Mutating a minibinder against a sorbitol transporter subunit

The target was PTS sorbitol transporter subunit IIA from an unclassified Lactobacillus, possibly a single domain of it: MEFKTKITRIGSDALKAEDQMIVLFGTAVTDEIAEVSLGQEFIDPSTQKKFTIEAGDSILIGSKKYLVNYVGRMTQENMRSIGHVNLIFNTTDNHLASAVYLDGEMDPADISLGTIITYAKS

The starting design was a helical minibinder of 89 residues: SLVKDLLQSAGDLVVIVLYKTGRIPEEVARDLFDLLSEVMSQARSDDVAREVKEAFVDMIMEALKKGSEIDIEAMRQKLEEILRERNNQ

The two are predicted to dock like this:
């Protein structure tokens, strides 16, 4: 089962050139959090409470595919409840509770309003 | 527990905001993520976890308001003191 979201908001500090972390939220957030994050909405809202993700799955940002190396233990719950996850690119040494660790570098140019993120099972 | 994991996620978010707004460098953020994970794993109850997370955030914000450097080892000592005192209750 695949899960798809659409980028609905881009905070002014969300996509810095050197930054290999993307912060996503699906619900209303404070202005401070909004500034550093991207808004995402599930294309099919009924699937959000069924969200799953494991190491070995893939995330697509538009058409660019990233392999999931590690999933923080709160990622599924926070995605199911408030649409929150931290996508962390090109590193394996952190253990954030609500994070997905991905293989490869993030390019800020790949993300605009309306970009589709696909969370795909292996 | 679910509550401990939510508290860690909330503490991580504070650090992320500070990092992305340029208020702390990447190295400090990494050390803070590691410290929070370590101390949360040692909390034996949700109440202790809540106290540890609150102290963690308070120490960071106090240092930043004073313009002081964030002292990871001083924070560790204070958080471990809370763990010792509260885990036995």
């Amino acid at each position: 089962m695949e899960f798809k979201t659409k980028i609905t908001r881009i905070g002014s500090d969300a996509l810095k050139a050197e930054d290999q972390m993307i912060v996503l939220f699906g619900t209303a957030v404070t202005d401070e959090i909004a500034e550093v994050s991207l808004g995402q909405e599930f294309i099919d809202p009924s699937t959000q409470k069924k969200f799953t993700i494991e190491a070995g799955d893939s995330i697509l940002i538009g058409s660019k595919k990233y392999l999931v190396n590690y999933v923080g233990r709160m990622t599924q719950e926070n995605m199911r409840s408030i649409g929150h996850v931290n996508l962390i690119f090109n590193t394996t040494d952190n253990h954030l509770a609500s994070a997905v660790y991905l293989d490869g570098e993030m390019d800020p140019a790949d993300i605009s309003l309306g970009t589709i993120i696909t969370y795909a099972k292996s | 527990s679910l509550v401990k994991d939510l508290l860690q996620s909330a503490g991580d978010l504070v650090v992320i905001v500070l990092y992305k707004t340029g208020r702390i460098p990447e190295e400090v953020a990494r050390d803070l993520f590691d410290l929070l994970s370590e101390v949360m794993s040692q909390a034996r109850s949700d109440d202790v976890a809540r106290e540890v997370k609150e102290a963690f955030v308070d120490m960071i914000m106090e240092a930043l308001k004073k313009g002081s450097e964030i002292d990871i080892e001083a924070m560790r000592q204070k958080l471990e003191e809370i763990l010792r005192e509260r885990n036995n209750q």

The site on the target combined hydrophobic residues, including Met21, Phe25, Met74 and Leu96, with charged ones such as Asp19, Arg73 and Asp93. The binder laid its first helix across this surface, while its second helix met the target loop around Asp93 and Leu96. All structures, and all gains or losses in binding, were computed rather than measured. Each mutant was built from and compared with the best design so far, called the reference.

The first mutant changed Lys20 to Ala in the binder's first helix and Ser37 to Gln in its second. Lys20 had formed a salt bridge with target Asp19, hydrogen-bonded to Ala14, Lys16 and Met21, and rested against Met21, Val23 and Val36. Ser37 had only grazed target His95. Predicted affinity decreased sharply, and no reliable binding arrangement emerged. Losing the lysine's network was a likely cause, though the mutations were not tested separately.

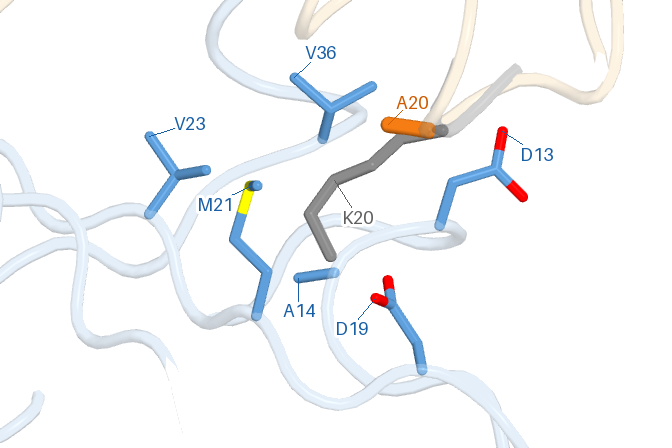
Lys20 to Ala, overlaid on the earlier pose, with the old side chain gray, the new one orange and target residues including Ala14, Asp19 and Met21 blue. Each close-up shows one of several predicted models, with close polar atoms joined by dashes; a bond that most other predictions lack is treated as absent in the text.

Next came Asp5 to Gln in the first helix, where the aspartate had lain against target Arg73 and Met74 and formed a salt bridge with the arginine. The mutant came out behind in the prediction. Glutamine kept only the Met74 contact, suggesting that the pairing with Arg73 mattered.

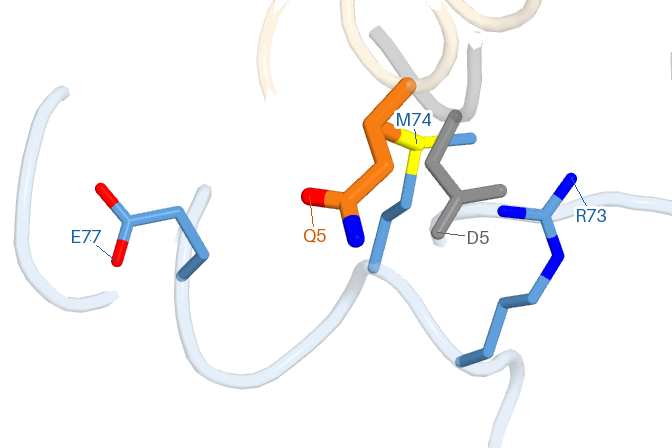
Asp5 to Gln beside target Arg73, Met74 and Glu77.

In the second helix, Phe33 to Thr replaced a ring that had leaned on target Leu96. Predicted affinity was about the same, so the reference stayed. Threonine still touched Leu96 and added a hydrogen bond to target Asn94, which may have offset its smaller surface. Elsewhere, binder Tyr19 gained packing and a hydrogen bond with target Asp19, while binder Lys20 lost touch with target Val23.

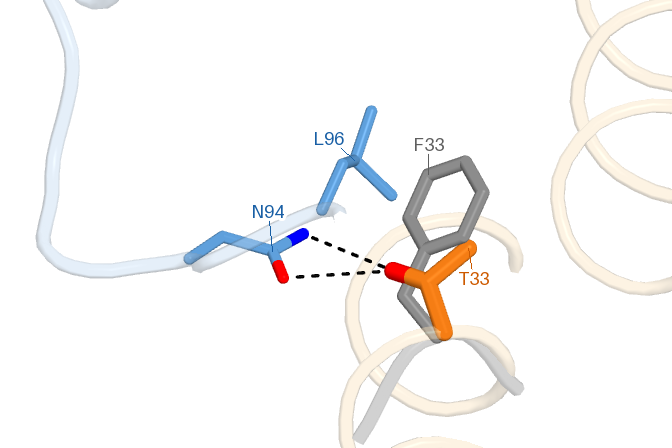
Phe33 to Thr beside target Asn94 and Leu96.

Gln8 to Tyr altered a first-helix residue that had hydrogen-bonded to target Arg73 and touched Ala97. The mutation was expected to reduce affinity. Tyrosine stayed against Ala97 but bonded to the backbone of target His95 instead of Arg73, apparently a poor exchange.

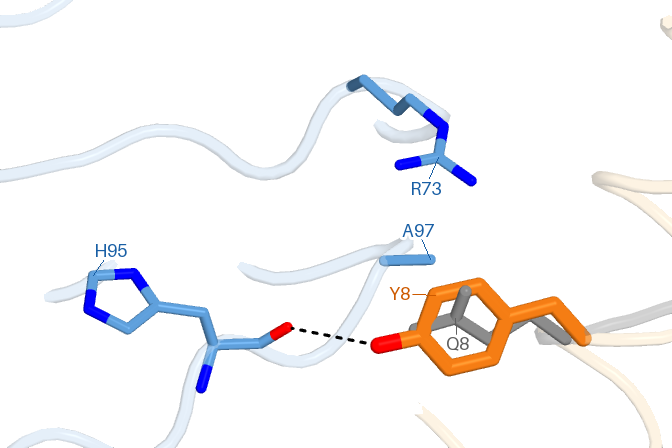
Gln8 to Tyr among target Arg73, His95 and Ala97.

Leu2 to Tyr and Ser9 to Ala were tried together in the first helix. Leu2 had sat against target Met74, while Ser9 had brushed Asn78, His84, Ala97 and Ser98. Predicted affinity increased, and this mutant became the reference. Tyr2 reached target Glu77 as well as Met74, Ala9 made only faint contact, and binder Tyr19 gained a hydrogen bond to target Asp19. The ring's wider reach or alanine's preference for helices could have helped, but their contributions could not be separated.

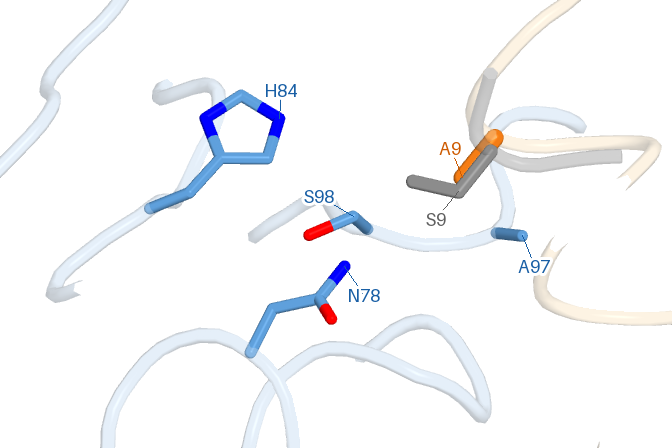
Ser9 to Ala near target Asn78, His84, Ala97 and Ser98.

Another first-helix pair was Leu13 to Ile and Lys20 to Val. Leu13 had nestled against target Phe25 and Ile33, and Lys20 had retained its network around target Asp19. This mutant was far inferior by the score and could not be placed reliably on the target. Valine lacks lysine's length and charge, a plausible cause, although both new side chains also branch near the backbone, which helices tend to disfavor.

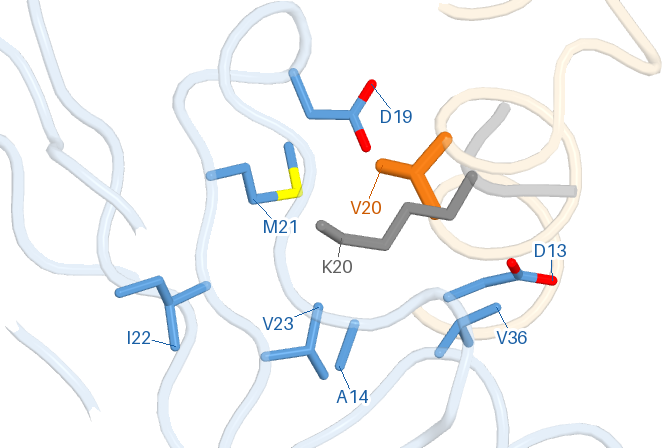
Lys20 to Val with target residues including Asp19, Met21, Val23 and Val36.

Ala9 to His was then combined with Lys20 to Phe. Ala9 had lightly touched target Asn78, Ala97 and Ser98, whereas Lys20 had engaged Asp19, the nearby backbone and hydrophobic side chains. The pair fell far behind in the prediction, leaving no trustworthy model of the complex. Phenylalanine could not supply the lysine side chain's polar bonds, and histidine may have crowded position 9; either could have been responsible.

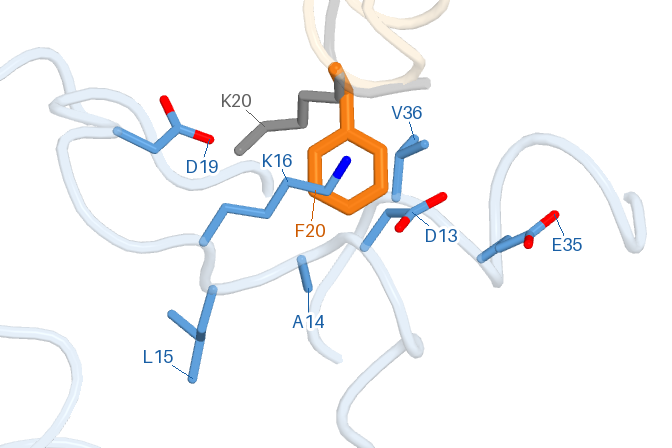
Lys20 to Phe, overlaid on the earlier pose, near target residues including Ala14, Lys16, Asp19 and Val36.

Asp5 to Asn put a neutral residue of similar size in place of the aspartate that had contacted target Arg73 and Met74. Predicted affinity decreased. Asparagine still touched Met74, but a hydrogen bond to Arg73 replaced the salt bridge. Since both amides tried here fell short, the negative charge was probably what counted.

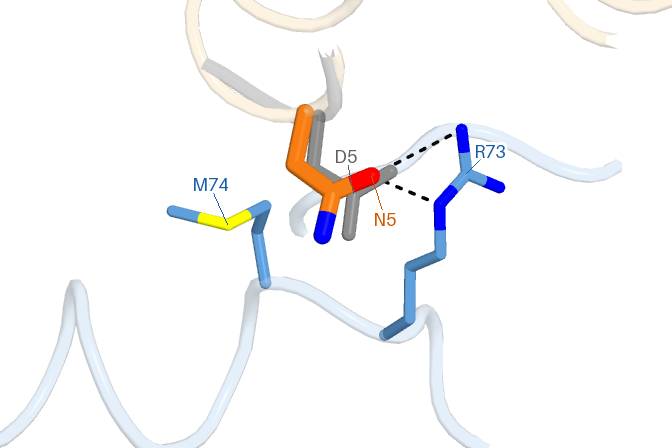
Asp5 to Asn beside target Arg73 and Met74.

Further along the first helix, Val17 to Asn changed a residue that had pressed against target Glu32. This single mutation was expected to reduce affinity greatly, and the binder's placement became uncertain. Asparagine is polar and a poor helix former, so it may have been costly to bury or unsettled the helix.

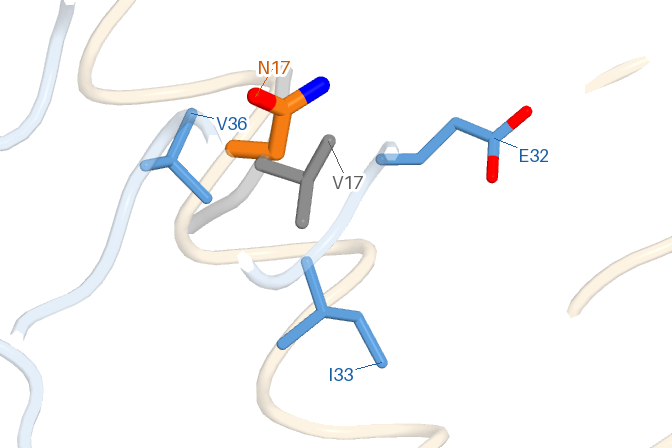
Val17 to Asn facing target Glu32, Ile33 and Val36.

Leu6 to Lys, in the same helix, replaced a side chain that had only skimmed target Met74 and Asn78. The mutant came out ahead in the prediction and became the reference. Lys6 settled against Met74, presumably through its long hydrocarbon stem. Binder Ile16 also gained contact with target Leu96, and binder Tyr19 with target Asp19, hinting at a better-seated helix.

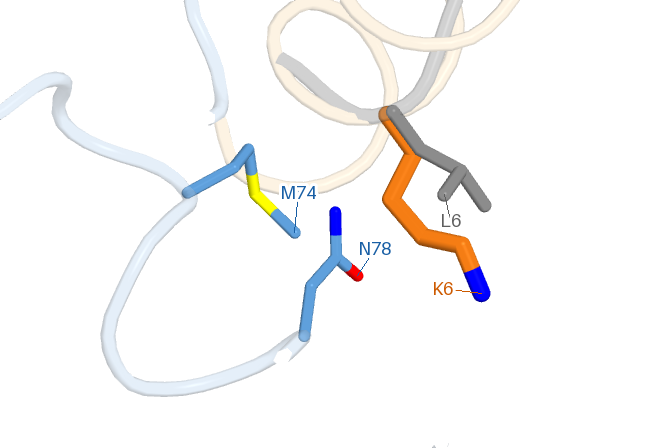
Leu6 to Lys beside target Met74 and Asn78.

Asp34 to Lys reversed a charge in the second helix, where the aspartate had hydrogen-bonded to target Asn94. Predicted affinity held roughly steady, and the reference was retained. Lys34 lay against target His95 instead, while binder Ile16 and Lys20 lost their respective contacts with target Leu96 and Val23. The Asn94 bond therefore seemed replaceable.

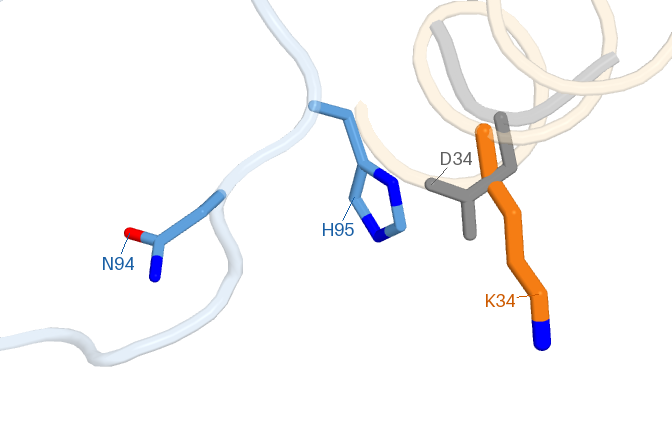
Asp34 to Lys beside target Asn94 and His95.

The following mutant paired Asp34 to Lys, again removing the bond to target Asn94, with Asp47 to Val at a third-helix position that had no lasting target contact. It finished about level with the reference by the score and was not kept. Lys34 again met target His95, and binder Gln8 regained its hydrogen bond to target Arg73. Val47 stayed off the interface, probably explaining why it added little.

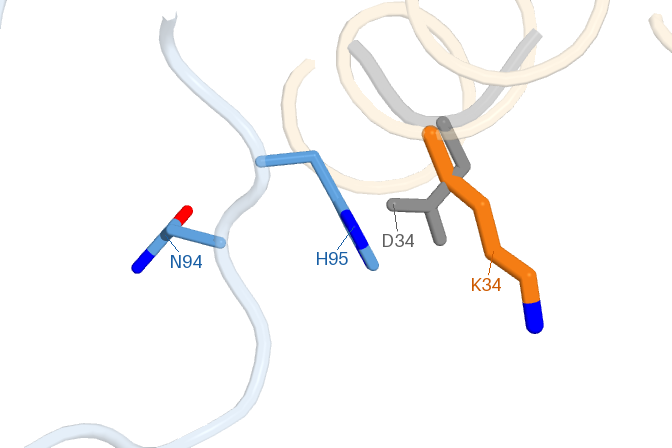
Asp34 to Lys in the double mutant, with target Asn94 and His95.

Ile70 to Pro changed a binder loop residue that had not engaged the target. The prediction hardly moved, and the mutation was dropped. Proline made no steady contact either, and the loop apparently accommodated its rigid backbone.

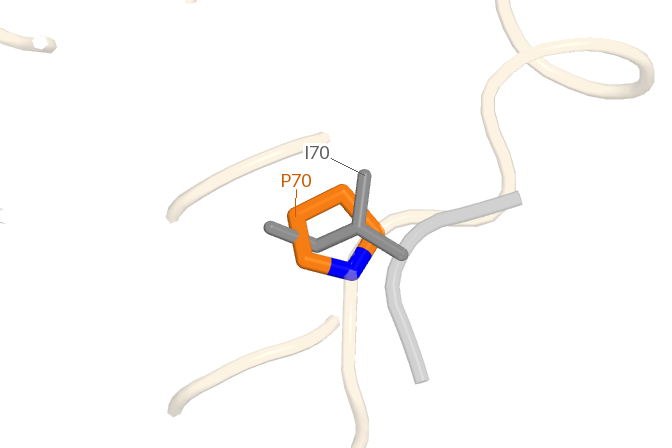
Ile70 to Pro, with no target residue near enough to draw.

In the fourth helix, Glu81 to Gln neutralized a residue with no persistent target partner. Expected affinity was essentially unchanged, so the reference stood. Glutamine also lay outside the interface, suggesting why removing a charge mattered less here than at position 5.

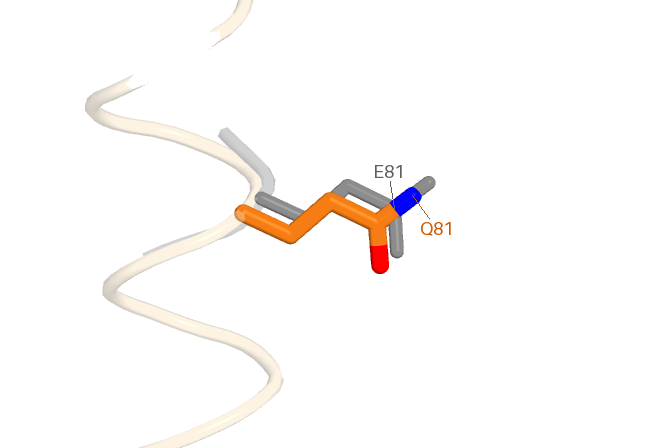
Glu81 to Gln, with no target residue within drawing range.

Gln8 to Glu added a charge where the reference's glutamine had rested on target Ala97. The mutant roughly tied in the prediction and was not adopted. Glu8 formed a salt bridge with target Arg73, but binder Tyr2 lost target Met74, and binder Asp12 lost target Leu96 and Ala97. Those losses may have cancelled the benefit of the new ion pair.

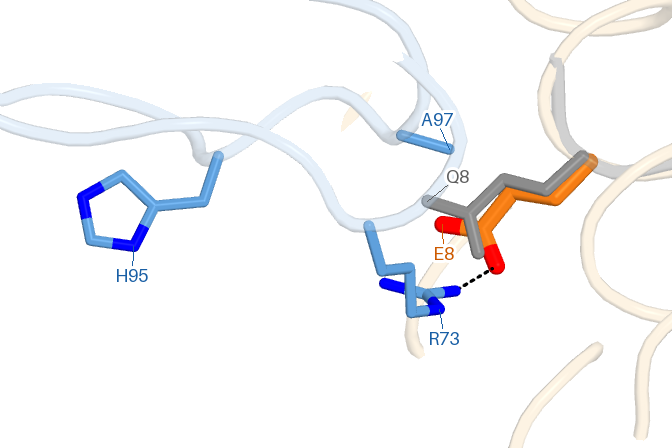
Gln8 to Glu among target Arg73, His95 and Ala97.

Gln8 to Leu was tested alongside Phe33 to Trp. In the reference, Gln8 had touched target Ala97, and Phe33 had touched Met21, Asn94 and Leu96. Predicted affinity remained about the same, and neither mutation was carried forward. Leucine kept the Ala97 contact, and tryptophan kept Met21 and Leu96 but not Asn94, so the extra hydrophobic surface seemed to find no new partner.

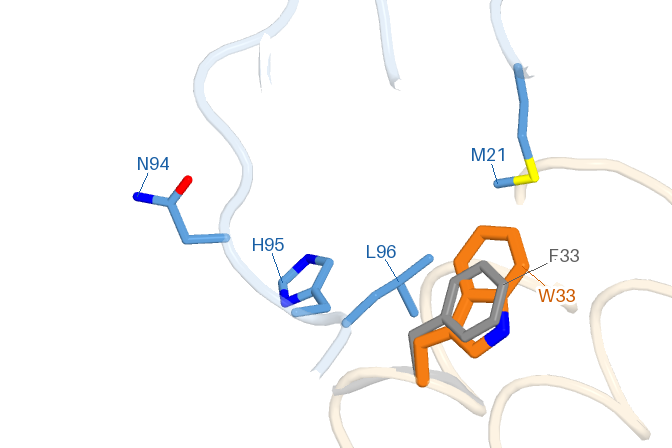
Phe33 to Trp among target Met21, Asn94, His95 and Leu96.

The best design overall carried Leu2 to Tyr, Leu6 to Lys and Ser9 to Ala, with higher predicted affinity than the start and a confidently modelled interface: SYVKDKLQAAGDLVVIVLYKTGRIPEEVARDLFDLLSEVMSQARSDDVAREVKEAFVDMIMEALKKGSEIDIEAMRQKLEEILRERNNQ

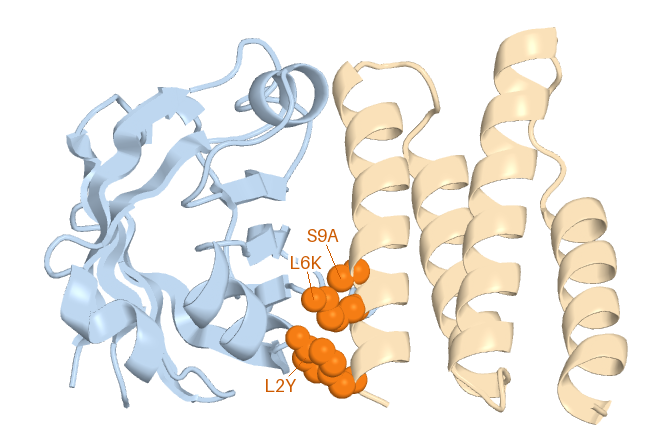
The final complex, with the target pale blue, the binder pale orange and the side chains that differ from the start as orange spheres.

For this target, the predictions favored a first helix with complementary charges flanking a hydrophobic stretch. Position 5 called for a negative side chain opposite target Arg73. Position 20 appeared to need the length and positive charge of lysine, reaching target Asp19 and the nearby backbone, although every replacement there came with a second mutation. Between them, binder Leu13, Ile16 and Val17 covered target Met21, Phe25, Glu32, Ile33 and Leu96. Near target Met74, the predictions preferred lysine at position 6, and tyrosine at position 2 when paired with alanine at position 9.

On the second helix, binder Arg30 paired with target Asp93 but was never varied. Positions 33 and 34 tolerated substitutions without predicted gain, as did the positions tried away from the interface. The changes to avoid, by these predictions, were neutral amides at position 5, tyrosine at position 8, asparagine in place of Val17 and, most likely, giving up Lys20 for a nonpolar side chain.